# Minibinder mutations at the interface with a YecA family protein

The target is a YecA family protein from Lysobacter.

Target sequence: MDMLKELIDLLTCRELDPEELAELVASIENAGDDPDLDWMDDPSPEELIQNAIVFKLVNHLAVGDKIDEVHEQVSDFFAEPLADFPRHANGRGYLPDEYFAWLDPLLAERGKDGGGYRLMLLDDSFSDQLNALLVWRKDTARVLELAGALALSIESSTERSLGHRPVM

Starting minibinder: MIKRLDKEELEEVIEIFRDFGRAVEGGDIDIDDIEEYLINEDDDPRKRRIFKLYIAFLRFKRR

Backbone model:
Amino acid sequence: MDMLKELIDLLTCRELDPEELAELVASIENAGDDPDLDWMDDPSPEELIQNAIVFKLVNHLAVGDKIDEVHEQVSDFFAEPLADFPRHANGRGYLPDEYFAWLDPLLAERGKDGGGYRLMLLDDSFSDQLNALLVWRKDTARVLELAGALALSIESSTERSLGHRPVM
Amino acid sequence: MIKRLDKEELEEVIEIFRDFGRAVEGGDIDIDDIEEYLINEDDDPRKRRIFKLYIAFLRFKRR
Repeated sequence: MDMLKELIDLLTCRELDPEELAELVASIENAGDDPDLDWMDDPSPEELIQNAIVFKLVNHLAVGDKIDEVHEQVSDFFAEPLADFPRHANGRGYLPDEYFAWLDPLLAERGKDGGGYRLMLLDDSFSDQLNALLVWRKDTARVLELAGALALSIESSTERSLGHRPVM
Repeated sequence: MIKRLDKEELEEVIEIFRDFGRAVEGGDIDIDDIEEYLINEDDDPRKRRIFKLYIAFLRFKRR
């Protein structure tokens, strides 16, 4: 299996038919010829692919420089909205790591016939914004494996807490 | 079910931003005015992610 094709299929929740998938993958593979992607100065192959994924999959992303904006876009993916953006008792909004931990079980309840969703984070080279997308939870490990093999920056939103230990 | 723009809608929005990019490069319009109009005046949530990405990109190119 072409690793990039498999990755793109998983990043789009397997929603694309074979022709749609092939067209999308071809546009990413041809990123070096894309006038929307010609701004990079001597990019590595992996940097070119990384940014091509962001541009070509934008219809699948939640994009924002504030986490409550990202939440609004994630909620808008669903016919039934998610719970409102979470706030502490003093009215202050959750920080990103708190938010992702709060969000993850809510996404697990969506699309239960498919096993629930997980929010993944995708870097770009031109902004300070978060780029987030949904994958099926069952595909998370494979997405991470493929990203690693392709030297791409894709991570689970909940992995940002791995080094943190609760204090008693 | 996840809600998205269809292919024709997506292509239309992206082409509008390519036109905006040309106008900004030509000095005809200010990115801040585009951002204010699109993000505040267009309330289609399916388009907002595209607006956010492309506005950030236009600001980057200006630098």

Every structure and binding outcome here comes from prediction, and none from measurement.

## The N-terminal loop and the ends of helix 3

Round 1 introduces p.Phe60Leu near the end of the binder's helix 3, and the design ranks far lower than the starting sequence, which remains the current lead. Phenylalanine lies against target Trp39 and Phe126, whereas leucine reaches only Phe126. Binder Arg49 also loses some of its packing. A broad ring seems better suited to spanning these aromatic residues.

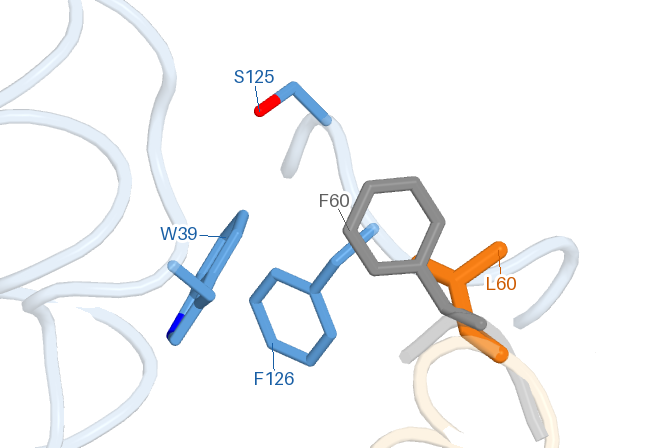
Binder p.Phe60Leu beside target Trp39 and Phe126, with the old side chain in gray, the new one in orange and target residues in blue. These views use one predicted model apiece and draw its polar contacts as dashes; the text follows the consensus of the predictions, so the two can differ.

Round 2 places p.Arg4Tyr in the N-terminal loop, and predicted binding is weaker. Tyrosine hydrogen-bonds to target Glu15 and His60 and rests against Asn59 and His60, but it cannot reproduce arginine's salt bridge to Glu15. The charge pairing probably matters more than the added surface contact.

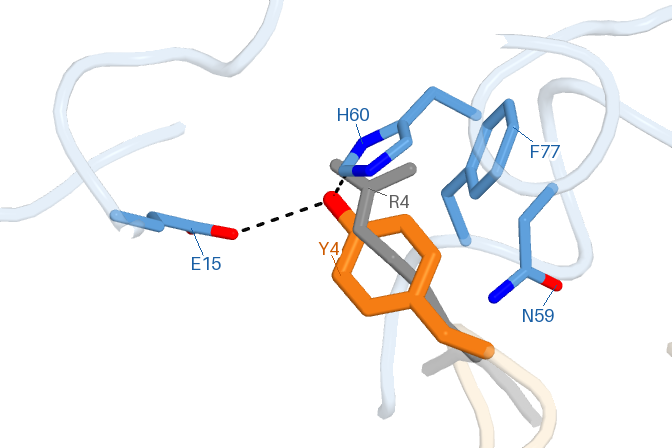
Binder p.Arg4Tyr with target Glu15, Asn59 and His60.

Round 3 combines p.Pro45Arg, p.Arg49Val and p.Ala56Val along helix 3 and ranks far worse. The binder shifts on the target. Its Arg45 loses proline's contact with target Asp76, and its Val56, like the alanine before it, only grazes the surface. Binder Val49 gives up arginine's extensive packing and its hydrogen bonds to the backbone of target Leu61 and Gln73. The salt bridges of binder Lys52 also disappear, though no single mutation can be blamed.

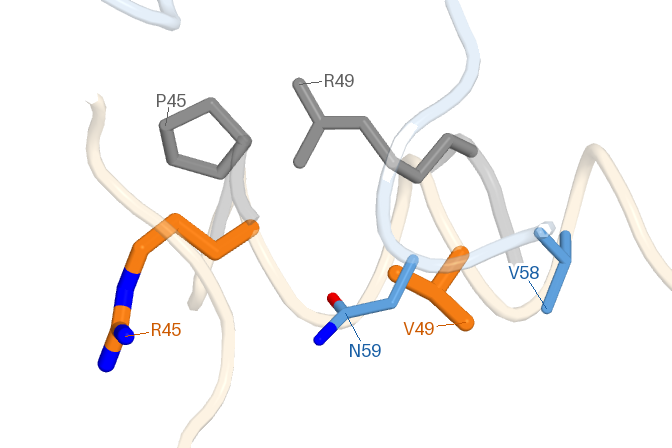
Binder p.Arg49Val and p.Pro45Arg near target Val58 and Asn59, with the old binder laid onto the new pose.

In round 4, the loop mutation p.Leu5Glu is predicted to destabilize the complex. Both residues hydrogen-bond to target Asn59 through their backbone, so the direct contact does not explain the result. One possibility is that a nonpolar side chain helps hold the loop in shape.

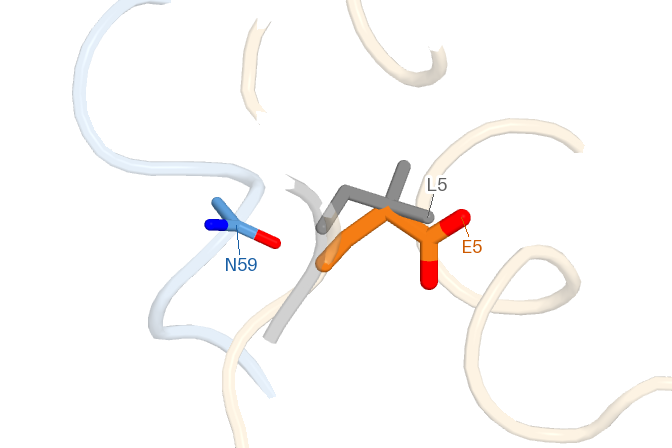
Binder p.Leu5Glu next to target Asn59.

## Helix 1, the core of helix 3 and the adjoining loop

Round 5 tests p.Arg18Pro in helix 1, and the ranking is essentially unchanged. Arginine's salt bridge to target Asp36 is lost, and proline makes no lasting contact in its place. That bridge appears dispensable in this design, but the mutation is not carried forward.

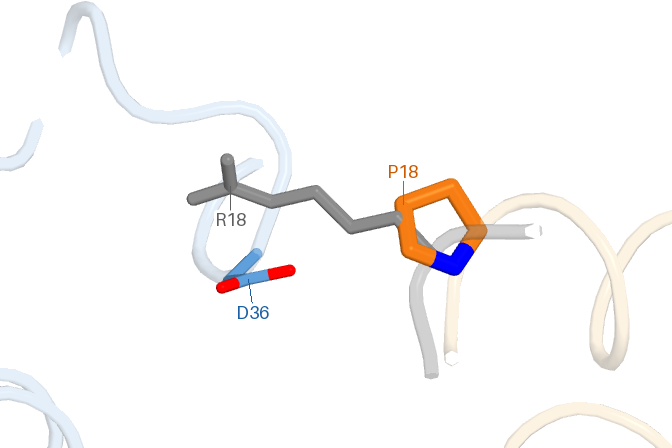
Binder p.Arg18Pro with target Asp36.

Round 6 makes p.Arg49Leu in helix 3, which ranks lower. Leucine still touches target Leu61 and Val63, but loses contact with Asn59 and Phe77 and cannot donate side-chain hydrogen bonds to the target backbone. This site seems to reward both the reach of arginine and its polar tip.

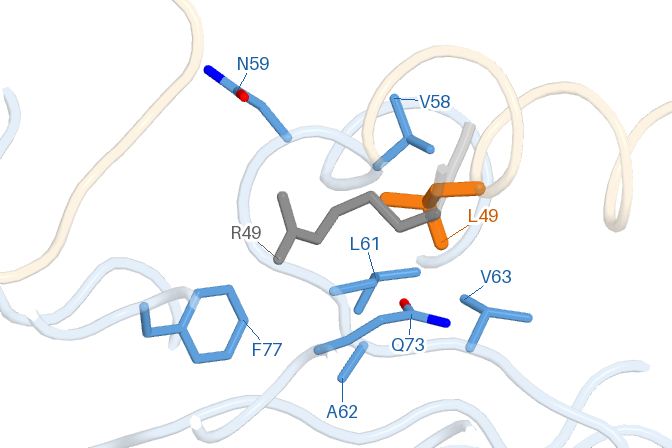
Binder p.Arg49Leu among target Asn59, Leu61, Val63, Gln73 and Phe77.

In round 7, p.Tyr54Val in the middle of helix 3 is predicted to be damaging. Tyrosine leans against target Phe55, while valine has no stable partner on the target. The short, branched side chain is probably unable to cover the distance that the ring spans.

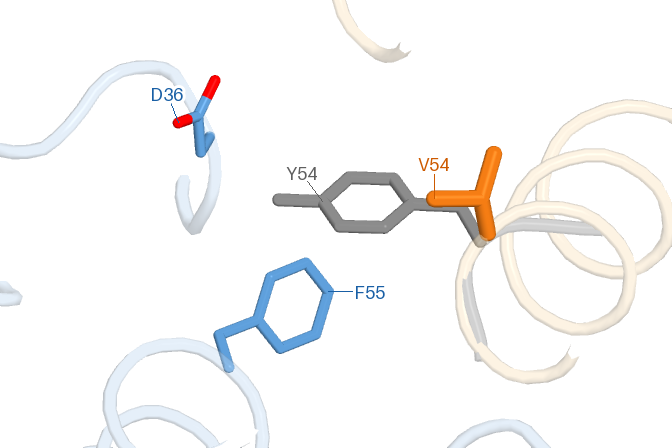
Binder p.Tyr54Val near target Asp36 and Phe55.

Round 8 joins p.Leu10Thr in helix 1 with p.Pro45Lys and p.Arg49Ile in helix 3, and predicted binding is much weaker. In the current lead, binder Leu10 meets target Asn59, binder Pro45 meets target Asp76, and binder Arg49 bonds to the target backbone. The mutant cannot be placed reliably, so its contacts are unknown and the loss cannot be divided among the mutations.

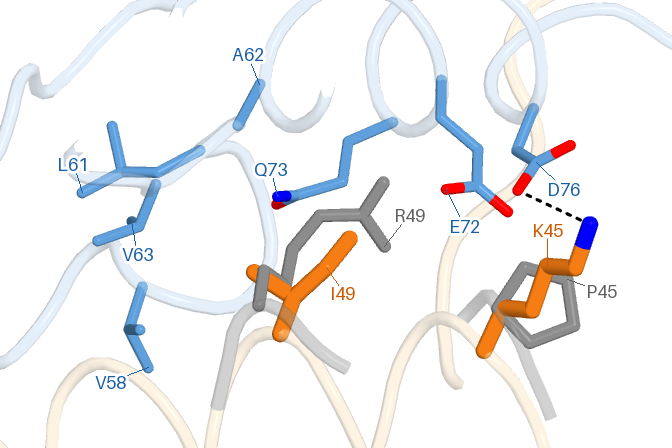
Binder p.Arg49Ile and p.Pro45Lys with target Leu61, Val63, Gln73 and Asp76.

Round 9 brings p.Arg48Gln to helix 3, where it is predicted to be tolerated without benefit. Either side chain only brushes target Gln73, which suggests that the charge contributes little here. The current lead is retained.

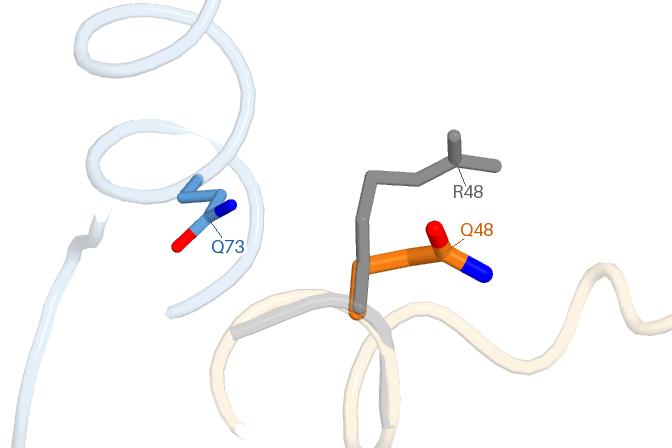
Binder p.Arg48Gln beside target Gln73.

Round 10 returns to the loop with p.Leu5Gln, and the design ranks worse. The backbone hydrogen bond to target Asn59 again survives. Since neutral glutamine and acidic glutamate both fall behind, the loss of leucine is a likelier cause than negative charge. Both variants also lose the hydrogen bond from binder Arg49 to target Gln73, but so does the harmless p.Arg18Pro. The starting sequence is still the current lead.

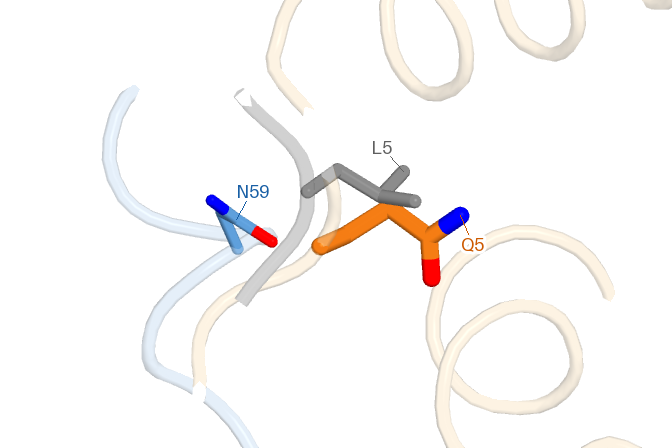
Binder p.Leu5Gln next to target Asn59.

## Helix 3 along the aromatic and acidic patches

Round 11 introduces p.Phe57Ile in helix 3, which ranks higher and becomes the current lead. Isoleucine keeps the same target partners, Trp39, Phe55 and Phe126. Around it, binder Ile14 and Phe17 now reach target Phe55, and binder Arg49 trades some packing for a hydrogen bond to the backbone of target Asn59. The smaller hydrophobic side chain may let helix 1 settle closer to the aromatic patch.

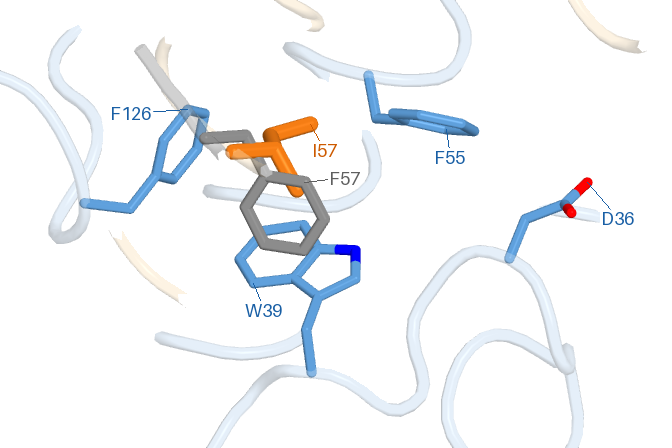
Binder p.Phe57Ile among target Trp39, Phe55 and Phe126.

In round 12, p.Lys52Trp in the same helix is predicted to destabilize the complex. Tryptophan preserves the contact with target Val63 and the backbone hydrogen bond to target Gln129, but replaces the salt bridge to target Glu69 with packing and a hydrogen bond. Binder Asp44 also comes close to the like-charged target Asp76. A positive side chain appears to suit this acidic region better than a bulky neutral one, and the lysine stays.

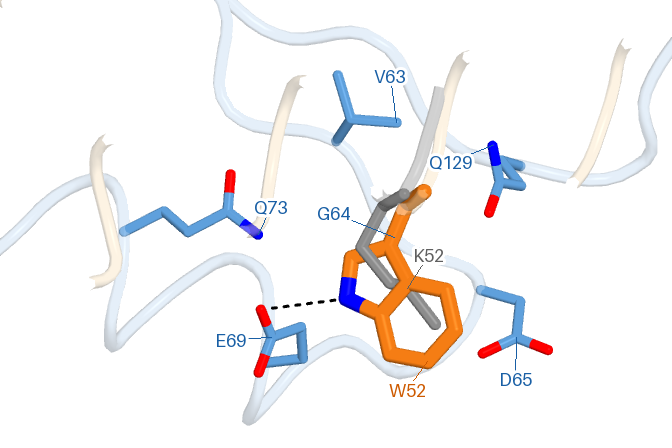
Binder p.Lys52Trp with target Val63, Glu69 and Gln129.

Round 13 places p.Lys61Ile at the end of helix 3, and predicted binding is stronger, so the mutation joins the current lead. Both side chains touch target Trp39, and no change in contacts accounts for the gain. A fully nonpolar side chain may simply be a better neighbor for the indole ring than a flexible, charged one.

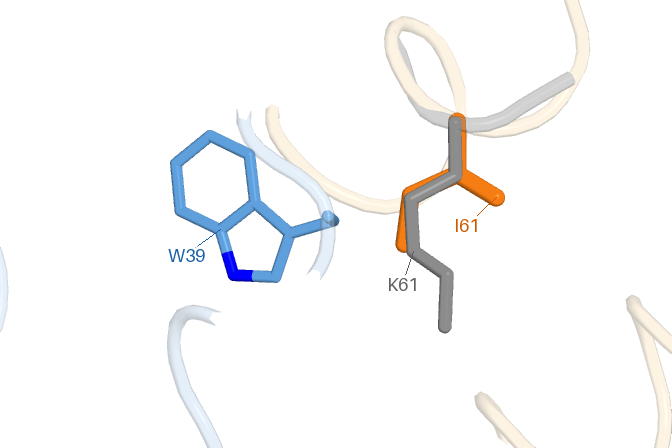
Binder p.Lys61Ile beside target Trp39.

## Helices 1 and 3 at the target's Pro35 to Asp41 loop

Round 14 combines p.Gly21Lys in helix 1 with p.Tyr54Phe and p.Phe60Tyr in helix 3. The set is predicted to be advantageous, and all three enter the current lead. Where glycine has no persistent contact, binder Lys21 forms a salt bridge with target Asp38 and a hydrogen bond to the backbone of target Pro35. The aromatic exchanges keep their partners, with binder Phe54 on target Phe55 and binder Tyr60 on target Trp39 and Phe126. The new polar contacts are a plausible source of the gain, but none of these mutations is tested alone.

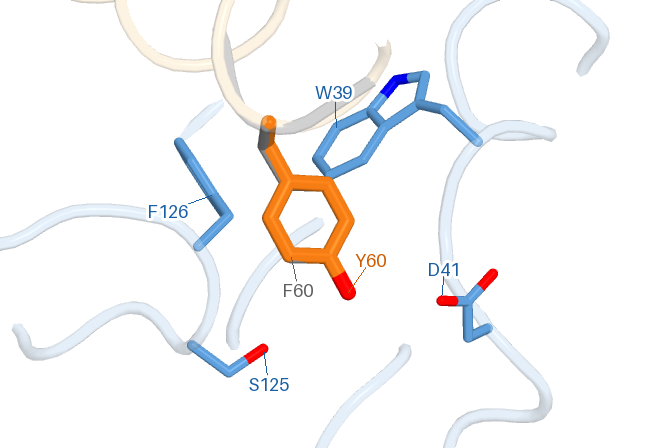
Binder p.Phe60Tyr with target Trp39, Asp41 and Phe126.

Round 15 tests p.Phe17Lys in helix 1, and the design ranks lower. Phenylalanine covers target Asp36 and Phe55, whereas lysine offers only a hydrogen bond to the Asp36 backbone. Binder Ile14 also loses target Phe55, and binder Lys21 loses its bond to target Pro35. A charge at the rim of the aromatic patch may disturb how helix 1 sits. The mutation is dropped.

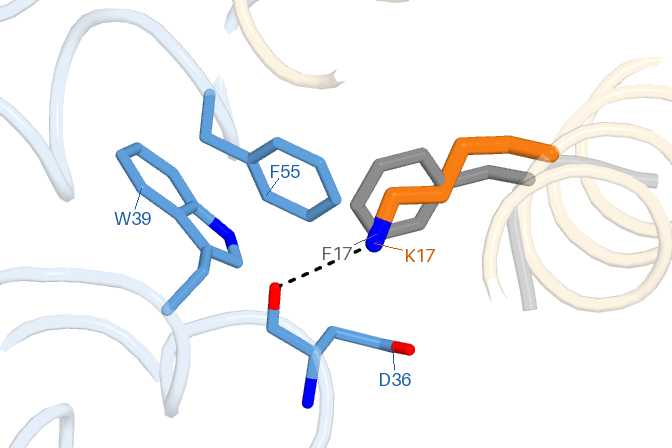
Binder p.Phe17Lys near target Asp36, Trp39 and Phe55.

## Hydrophobic contacts across the binder

Round 16 makes p.Ile2Leu in the loop, p.Phe17Gln in helix 1 and p.Ile50Val in helix 3, and it ranks level with the current lead, which is kept. Binder Leu2 adds target Phe78 to its partners, binder Gln17 loses the ring's contacts, and binder Val50 keeps target Val58 but releases Asn59. Gains and losses could be cancelling, or each could be small. In this combination, at least, binder position 17 does not need a ring.

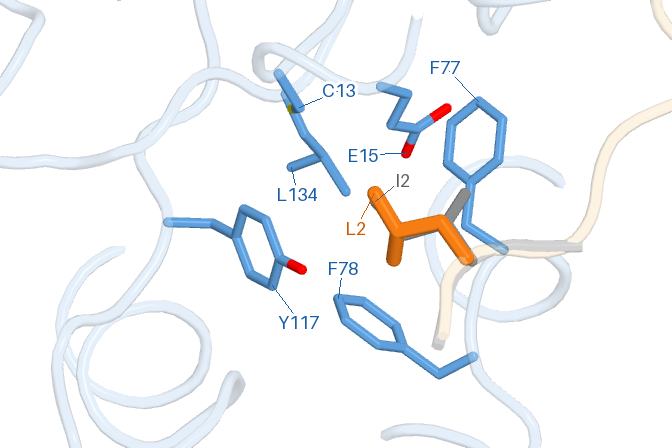
Binder p.Ile2Leu with target Phe77, Phe78, Tyr117 and Leu134.

Round 17 restores three starting residues in helix 3 through p.Ile57Phe, p.Tyr60Phe and p.Ile61Lys, and predicted binding is far weaker. Each position keeps its aromatic partners, and binder Lys61 even gains a salt bridge to target Asp38. Elsewhere, binder Ile14, Pro45 and Lys52 lose their packing with target Phe55, Asp76 and Val63, respectively. The result agrees with the separate gains from the isoleucines in rounds 11 and 13, although it does not isolate the role of binder Tyr60. The current lead is unchanged.

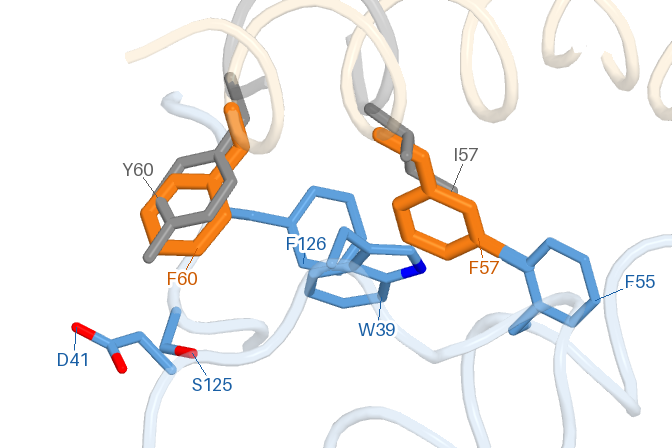
Binder p.Ile57Phe and p.Tyr60Phe among target Trp39, Phe55 and Phe126.

In round 18, p.Ile2Leu alone makes no appreciable difference to the ranking. Like isoleucine, leucine nestles against target Phe77, Tyr117 and Leu134, and it also reaches Phe78. Either isomer seems to fill this hydrophobic site adequately, and the current lead keeps isoleucine.

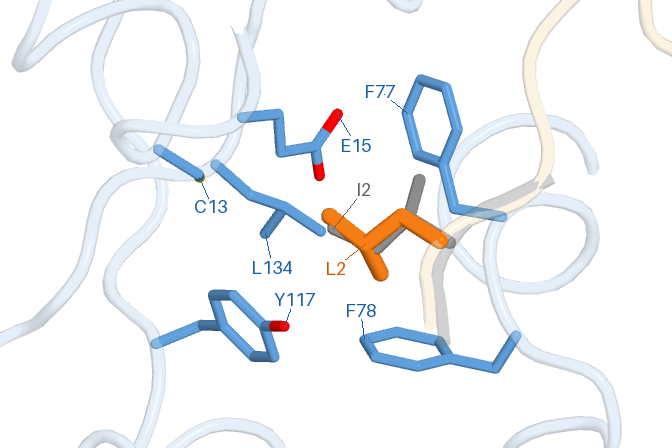
Binder p.Ile2Leu beside target Phe77, Phe78, Tyr117 and Leu134.

Round 19 tests p.Ile50Val alone, which is predicted to be tolerated but brings no gain and is not adopted. The shorter side chain stays on target Val58 and loses Asn59, so the latter contact appears to add little. Together with round 18, this suggests that p.Phe17Gln is also close to neutral in round 16.

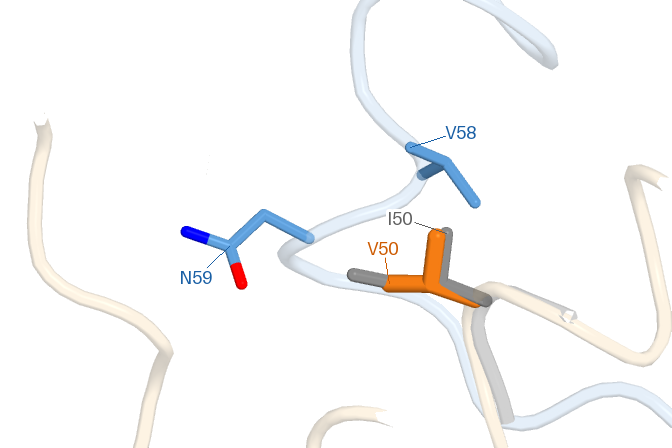
Binder p.Ile50Val with target Val58 and Asn59.

## The whole interface

The best design is the one from round 14, carrying p.Gly21Lys, p.Tyr54Phe, p.Phe57Ile, p.Phe60Tyr and p.Lys61Ile. It ranks far higher than the starting sequence, and its interface is predicted with confidence.

Final minibinder: MIKRLDKEELEEVIEIFRDFKRAVEGGDIDIDDIEEYLINEDDDPRKRRIFKLFIAILRYIRR

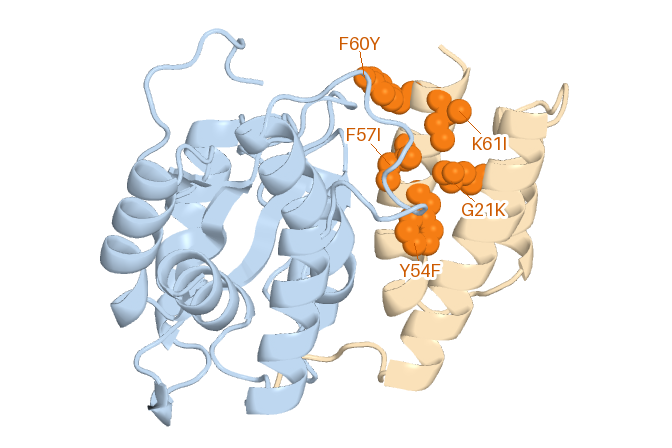
The final complex, with the target in pale blue, the binder in pale orange and the side chains that differ from the start as orange spheres.

The predictions favor a binder that fits closely over target Trp39, Phe55 and Phe126 with a mixture of aliphatic and aromatic side chains. Isoleucine at binder positions 57 and 61 has the clearest support, since each improves the ranking by itself. Binder positions 54 and 60 favor a ring, either phenylalanine or tyrosine, and the smaller aliphatic residues tried there lose contact with the patch.

Around this patch, the predictions favor positive side chains that meet particular acidic residues, notably binder Arg4 with target Glu15 and binder Lys52 with target Glu69. Binder Lys21 opposite target Asp38 fits the pattern, although its support comes only from a combined change. Binder position 49 favors arginine, which can both pack and bond to the target backbone, and position 5 favors leucine over the polar residues tried. There is more freedom at binder positions 2 and 50, which accept similar aliphatic residues, and at 18 and 48, which tolerate losing their charge in the starting design.

The binder changes predicted to be worth avoiding are aliphatic replacements for Arg49, neutral aromatics in place of Arg4 or Lys52, lysine at position 17, and loss of the ring at position 54 or 60.